Nanobody substitutions against 3-deoxy-D-manno-octulosonate 8-phosphate phosphatase

The binder covers a surface made of the target's N-terminal segment and nearby loops and helices, where hydrophobic side chains lie among charged residues and exposed backbone. The target is the bacterial enzyme 3-deoxy-D-manno-octulosonate 8-phosphate phosphatase, and the binder is a nanobody (VHH).

Target sequence: MILNKKTLLSKIKLFIFDFDGVLTNNTVYLDQNGNELVNCSRSDGLAFDLLRKLNKDMYIISTETNPVVNARAKKLKVPVLQGIKNKAELLEDIVQDNNFEFSQVCYIGNDINDYFAMKLCGLKVCPSDSHKRIIEIADVVLSSKGGHGIVRELIEDVFQIDMLEVLYTKGNK

Starting nanobody: QLQLVESGGGLVQAGGSMRLSCAASRNSEINSMGWHRQAPGKQRELVAKITLANTYYADSVKGRFTISRDNTKNTVYLQMNSLKVEDTAVYYCAAYVFGSPDDYWGQGTQVTVSS

All structures and binding effects are computed, not measured, and may be mistaken. Numbering is sequential along each chain and follows no antibody scheme. Substitutions are always in the binder, and each variant is compared with the parent, the best design up to that point.

1. G99A adds a methyl group in CDR3, where the glycine shares a backbone hydrogen bond with target G122. The modelled interface improves. A99 rests against target S103, although the G122 bond and another between binder L52 and target K5 are absent from this model. The added packing, or a stiffer loop, may outweigh these losses. This variant becomes the parent.

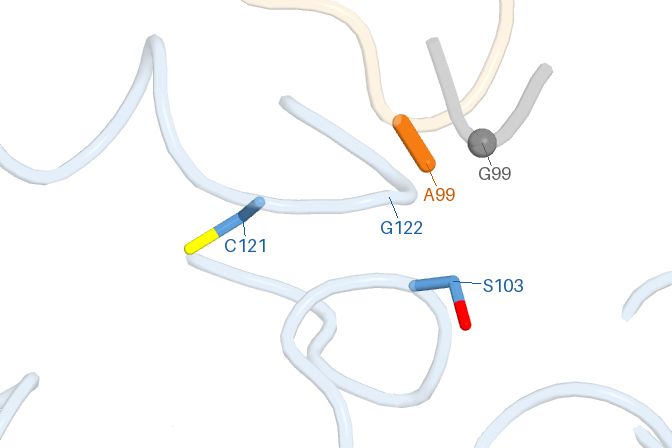
G99A near target S103, C121 and G122, with the old residue gray, the new one orange and target residues blue. Each close-up shows one of several predicted models, with close polar atoms joined by dashes; the discussion ignores those that don't recur across predictions.

2. N54G + Y96F removes polar groups from CDR2 and CDR3. N54 hydrogen-bonds to the backbone of target V141, while Y96 bonds to that of target E136 and lies against target E136 and I137. Predicted binding is improved. G54 has no lasting contact, F96 keeps the ring's packing, and binder I30 and I50 gain contacts at target I2 and L3. The binder may settle more closely against the N-terminal segment, but neither substitution can be credited alone. Both are carried forward.

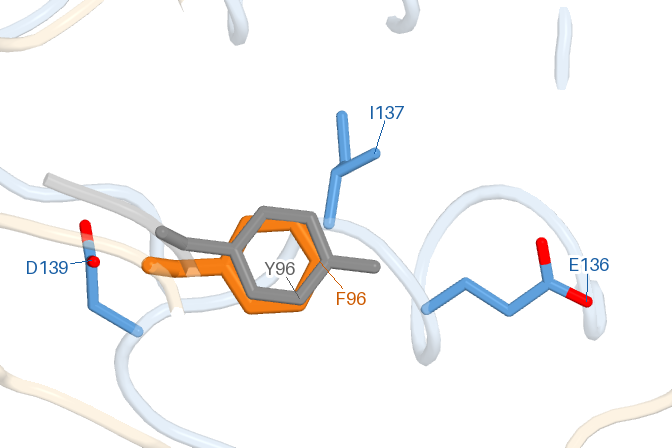
Y96F beside target E136, I137 and D139.

3. E29R reverses the charge of a CDR1 residue that forms a salt bridge with target K11. Computed binding goes down sharply. The binder cannot be placed reliably, so no new contacts can be described. A plausible cause is the loss of attraction to the lysine, perhaps compounded by repulsion. The parent keeps E29.

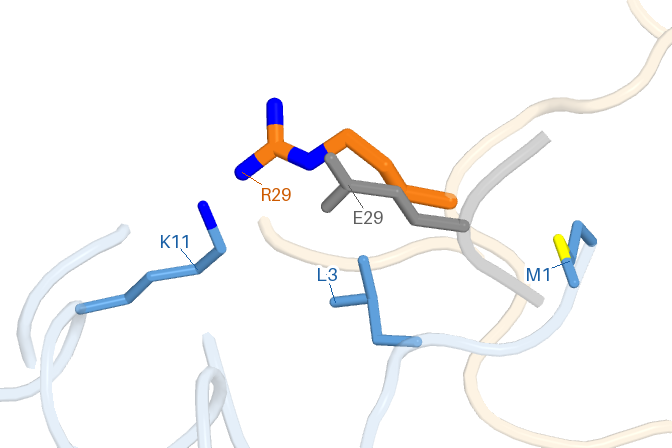
E29R with target M1, L3 and K11.

4. E29I replaces the same partner of target K11 with a branched hydrophobic residue. Predicted affinity is much lower. I29 only grazes target M1, and binder S32, I50 and T51 lose contacts. Since a neutral residue also fares badly, losing the salt bridge seems costly even without repulsion. The parent stands.

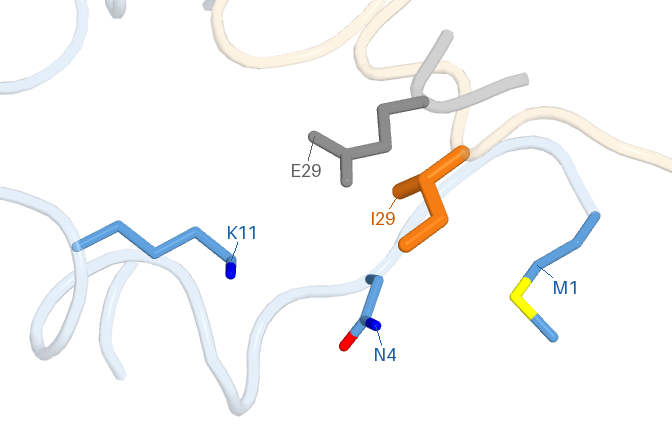
E29I with target M1, N4 and K11.

5. F96I exchanges the CDR3 ring lying against target E136 and I137 for a smaller, branched side chain. The modelled interface improves greatly. I96 contacts target I137 and D139, and binder F98 now reaches target L123, while binder S32 loses its packing against target D139. Isoleucine probably fits this spot better than a ring and lets the neighbouring loop seat more closely. This is the new parent.

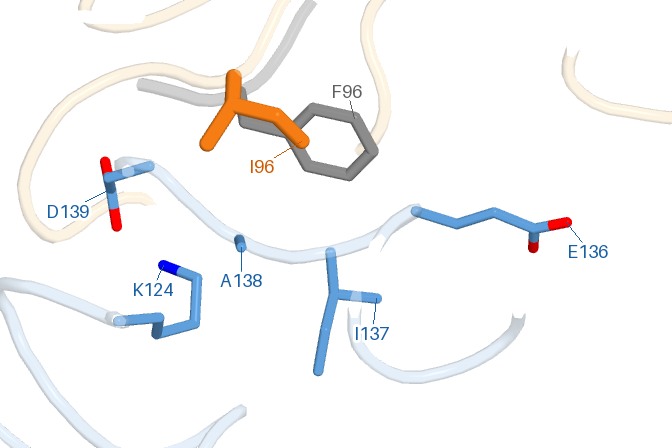
F96I among target K124, E136, I137, A138 and D139.

6. E29D + N31E shortens the acid paired with target K11 and puts another acid in CDR1, where N31 touches and hydrogen-bonds to target D139. The variant is predicted to bind far worse. D29 has no stable contact, and E31 brings negative charge close to target D139. The binder shifts, gaining some contacts but losing those of N27 and I30 with the target's N-terminus. Shorter reach and charge repulsion may both contribute, and neither substitution is kept.

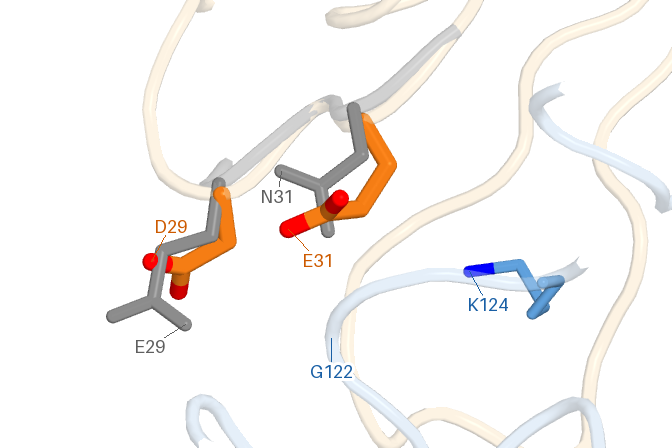
E29D + N31E near target G122 and K124, with the parent superimposed on the variant's pose.

7. E29Y + I96Y places tyrosines at the salt bridge to target K11 and at the contact with target I137 and D139. Predicted binding is greatly reduced. Y29 finds no steady partner, Y96 recovers its hydrogen bond to the backbone of target E136, and binder I30 and I50 lose contacts with target I2 and L3. Earlier variants suggest a cost at both positions, which the recovered bond does not repay. The parent is retained.

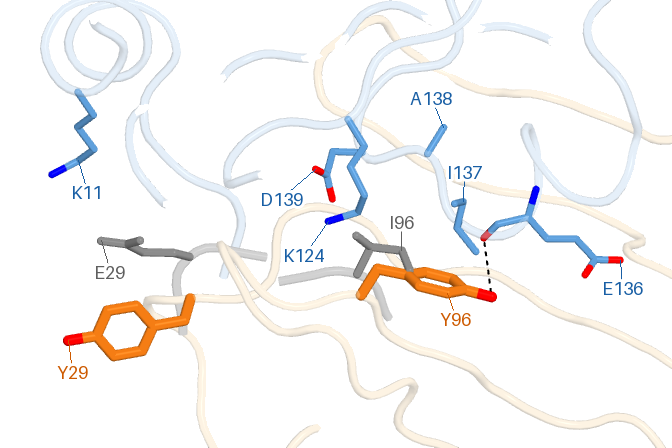
E29Y + I96Y with target K11, E136, I137 and D139.

8. D103E lengthens the CDR3 acid that forms a salt bridge with target K119. Predicted binding is essentially unchanged. E103 merely brushes target E136 and I137, but binder D102 takes over the salt bridge, and binder F98 gains contact with target S103. The neighbouring acid probably compensates, so this result does not show that the charge pair is dispensable. The parent keeps D103.

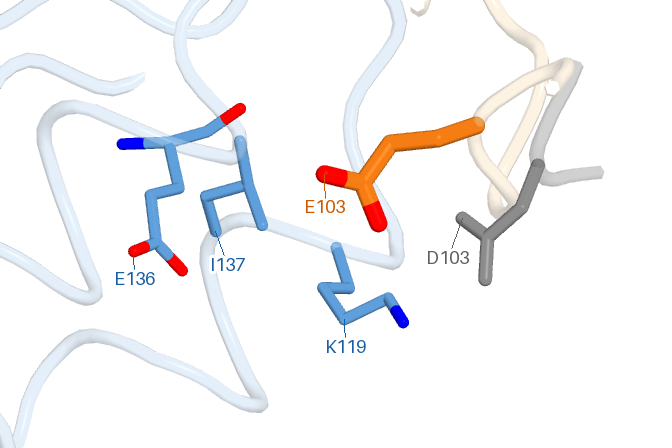
D103E near target K119, E136 and I137.

9. A53M puts a long, flexible side chain in CDR2, where alanine sits against target L142. The modelled interface deteriorates severely. M53 reaches target V140, D157 and V158 instead, while binder I30, S32 and I50 lose contacts. Making room for methionine may disturb the fit elsewhere, so more local contact need not mean a better interface. A53 stays.

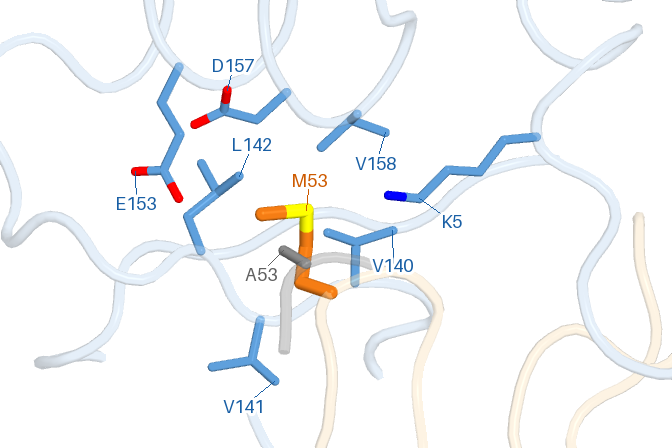
A53M among target V140, L142, D157 and V158.

10. P101D introduces an acid at a CDR3 proline that only skims target K119. Computed binding stays about level. D101 makes equally marginal contact and forms no salt bridge, which suggests that simply placing an opposite charge nearby achieves little. The substitution is not adopted.

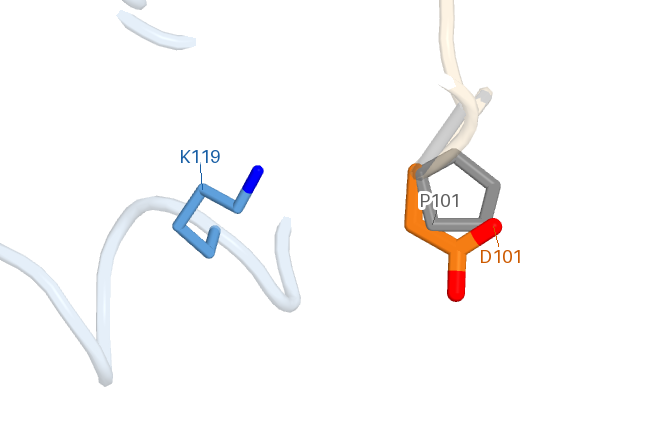
P101D beside target K119.

11. S32A removes a hydroxyl from CDR1, where the serine hydrogen-bonds to the backbone of target A138. Predicted affinity is about the same. A32 lightly touches target L3, A138 and D139, and binder L52 loses its packing against target K5. The serine's bond may be worth little more than the bonds to water it replaces. The parent retains S32.

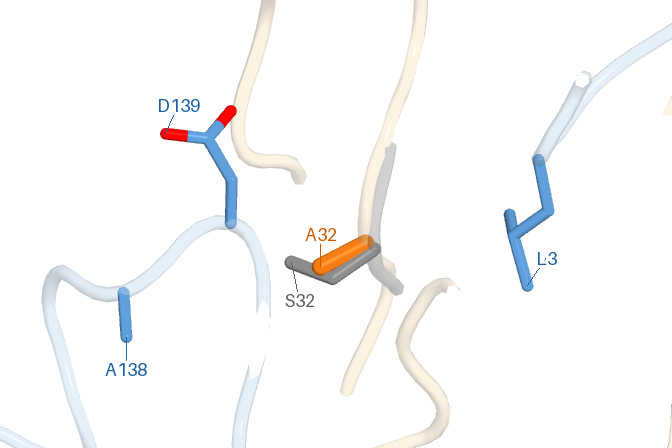
S32A near target L3, A138 and D139.

12. I30V + L52F shrinks a CDR1 side chain and enlarges one in CDR2. I30 touches target I2 and pairs with the backbone of target L3; L52 nestles among target L3, N4, K5, V140 and V158. This variant is predicted to bind much worse. V30 keeps its partners and adds target M1, while F52 trades target L3 and N4 for L8 and F159. Contacts rearrange across CDR1, possibly because the ring displaces the target's N-terminal segment, though the two effects cannot be separated. Both substitutions are dropped.

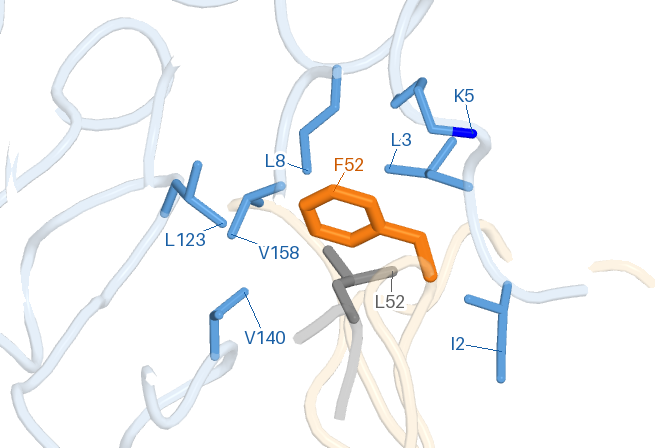
L52F among target L3, K5, L8, V140 and V158.

13. V97Y + P101F adds aromatic rings at CDR3 positions that have only glancing contact with target D139 and K119, respectively. Computed binding goes down steeply. Y97 remains marginal, while F101 meets target L120 and bonds through its backbone to target K119. Binder N27, I30 and S32 lose contacts, so a bulkier or reshaped CDR3 may unsettle CDR1. Which substitution matters more is unknown, and neither is carried forward.

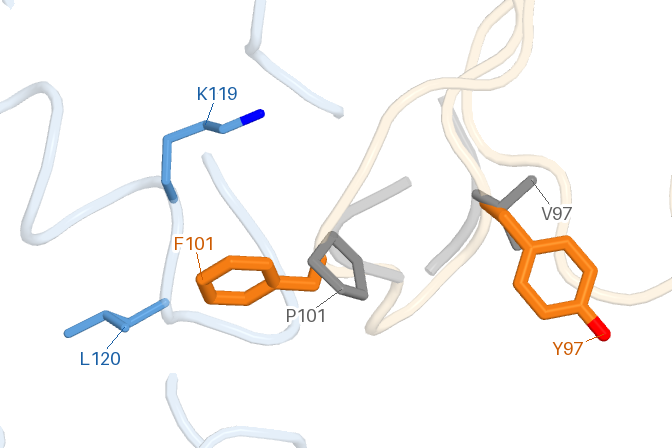
V97Y + P101F with target K119 and L120.

14. Y56L replaces a CDR2 ring that spans target I135 and V141. Predicted binding is reduced. L56 reaches only target V141, and binder I30 and L46 lose contacts, although binder W105 gains one with target E136. Leucine appears too small to cover the same patch. The parent keeps its tyrosine.

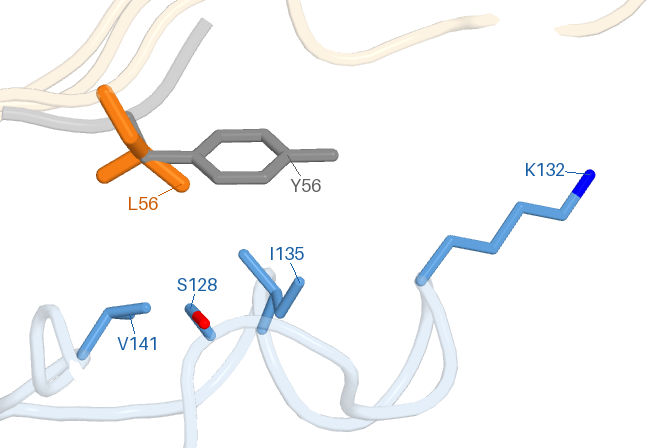
Y56L near target S128, K132, I135 and V141.

15. N31V swaps the CDR1 amide that hydrogen-bonds to target D139 for a nonpolar side chain of similar size. Predicted affinity is far lower. V31 lies against target L3 and D139 without that bond, and binder S32, I50 and L52 lose contacts. The position seems to need a hydrogen-bond donor, a reading that also fits the variant containing N31E. N31 remains.

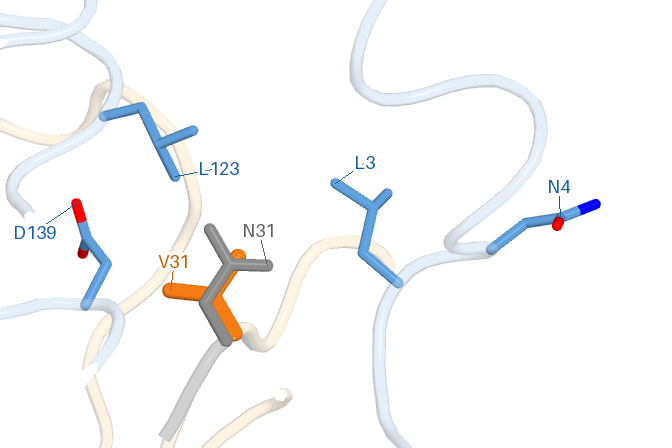
N31V with target L3, N4, L123 and D139.

The best design overall is variant 5, which carries N54G + Y96I + G99A relative to the start. It is predicted to bind far better than the starting nanobody, and its interface is modelled with confidence. In this model, the hydrogen bonds from the backbones of binder A99 and L52 to target G122 and K5, respectively, are present again.

Final nanobody: QLQLVESGGGLVQAGGSMRLSCAASRNSEINSMGWHRQAPGKQRELVAKITLAGTYYADSVKGRFTISRDNTKNTVYLQMNSLKVEDTAVYYCAAIVFASPDDYWGQGTQVTVSS

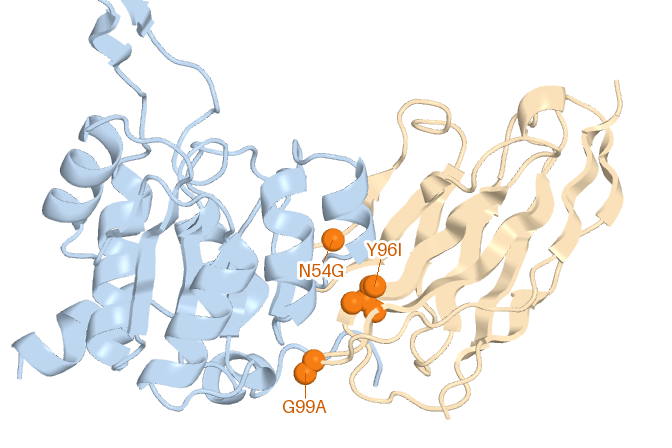
The whole final complex, with the target pale blue, the binder pale orange and side chains that differ from the start as orange spheres.

Against this target, the predictions favor specific polar partners in CDR1: glutamate at binder position 29 for target K11, and asparagine at 31 for target D139. In CDR2 they favor a small residue at 53 and a broad ring at 56. Binder I30 and L52 hold the target's N-terminal segment, though they are tested only together, and binder K49 and F98 make extensive contacts but are never varied. In CDR3 the preferences are isoleucine over an aromatic residue at 96, alanine over glycine at 99, and probably an acid within reach of target K119. S32A, P101D and D103E are tolerated without benefit. The changes to avoid are removing the CDR1 salt bridge, facing target D139 with an acid, and adding bulk that gains local contacts while loosening the modelled hold on the target's N-terminus.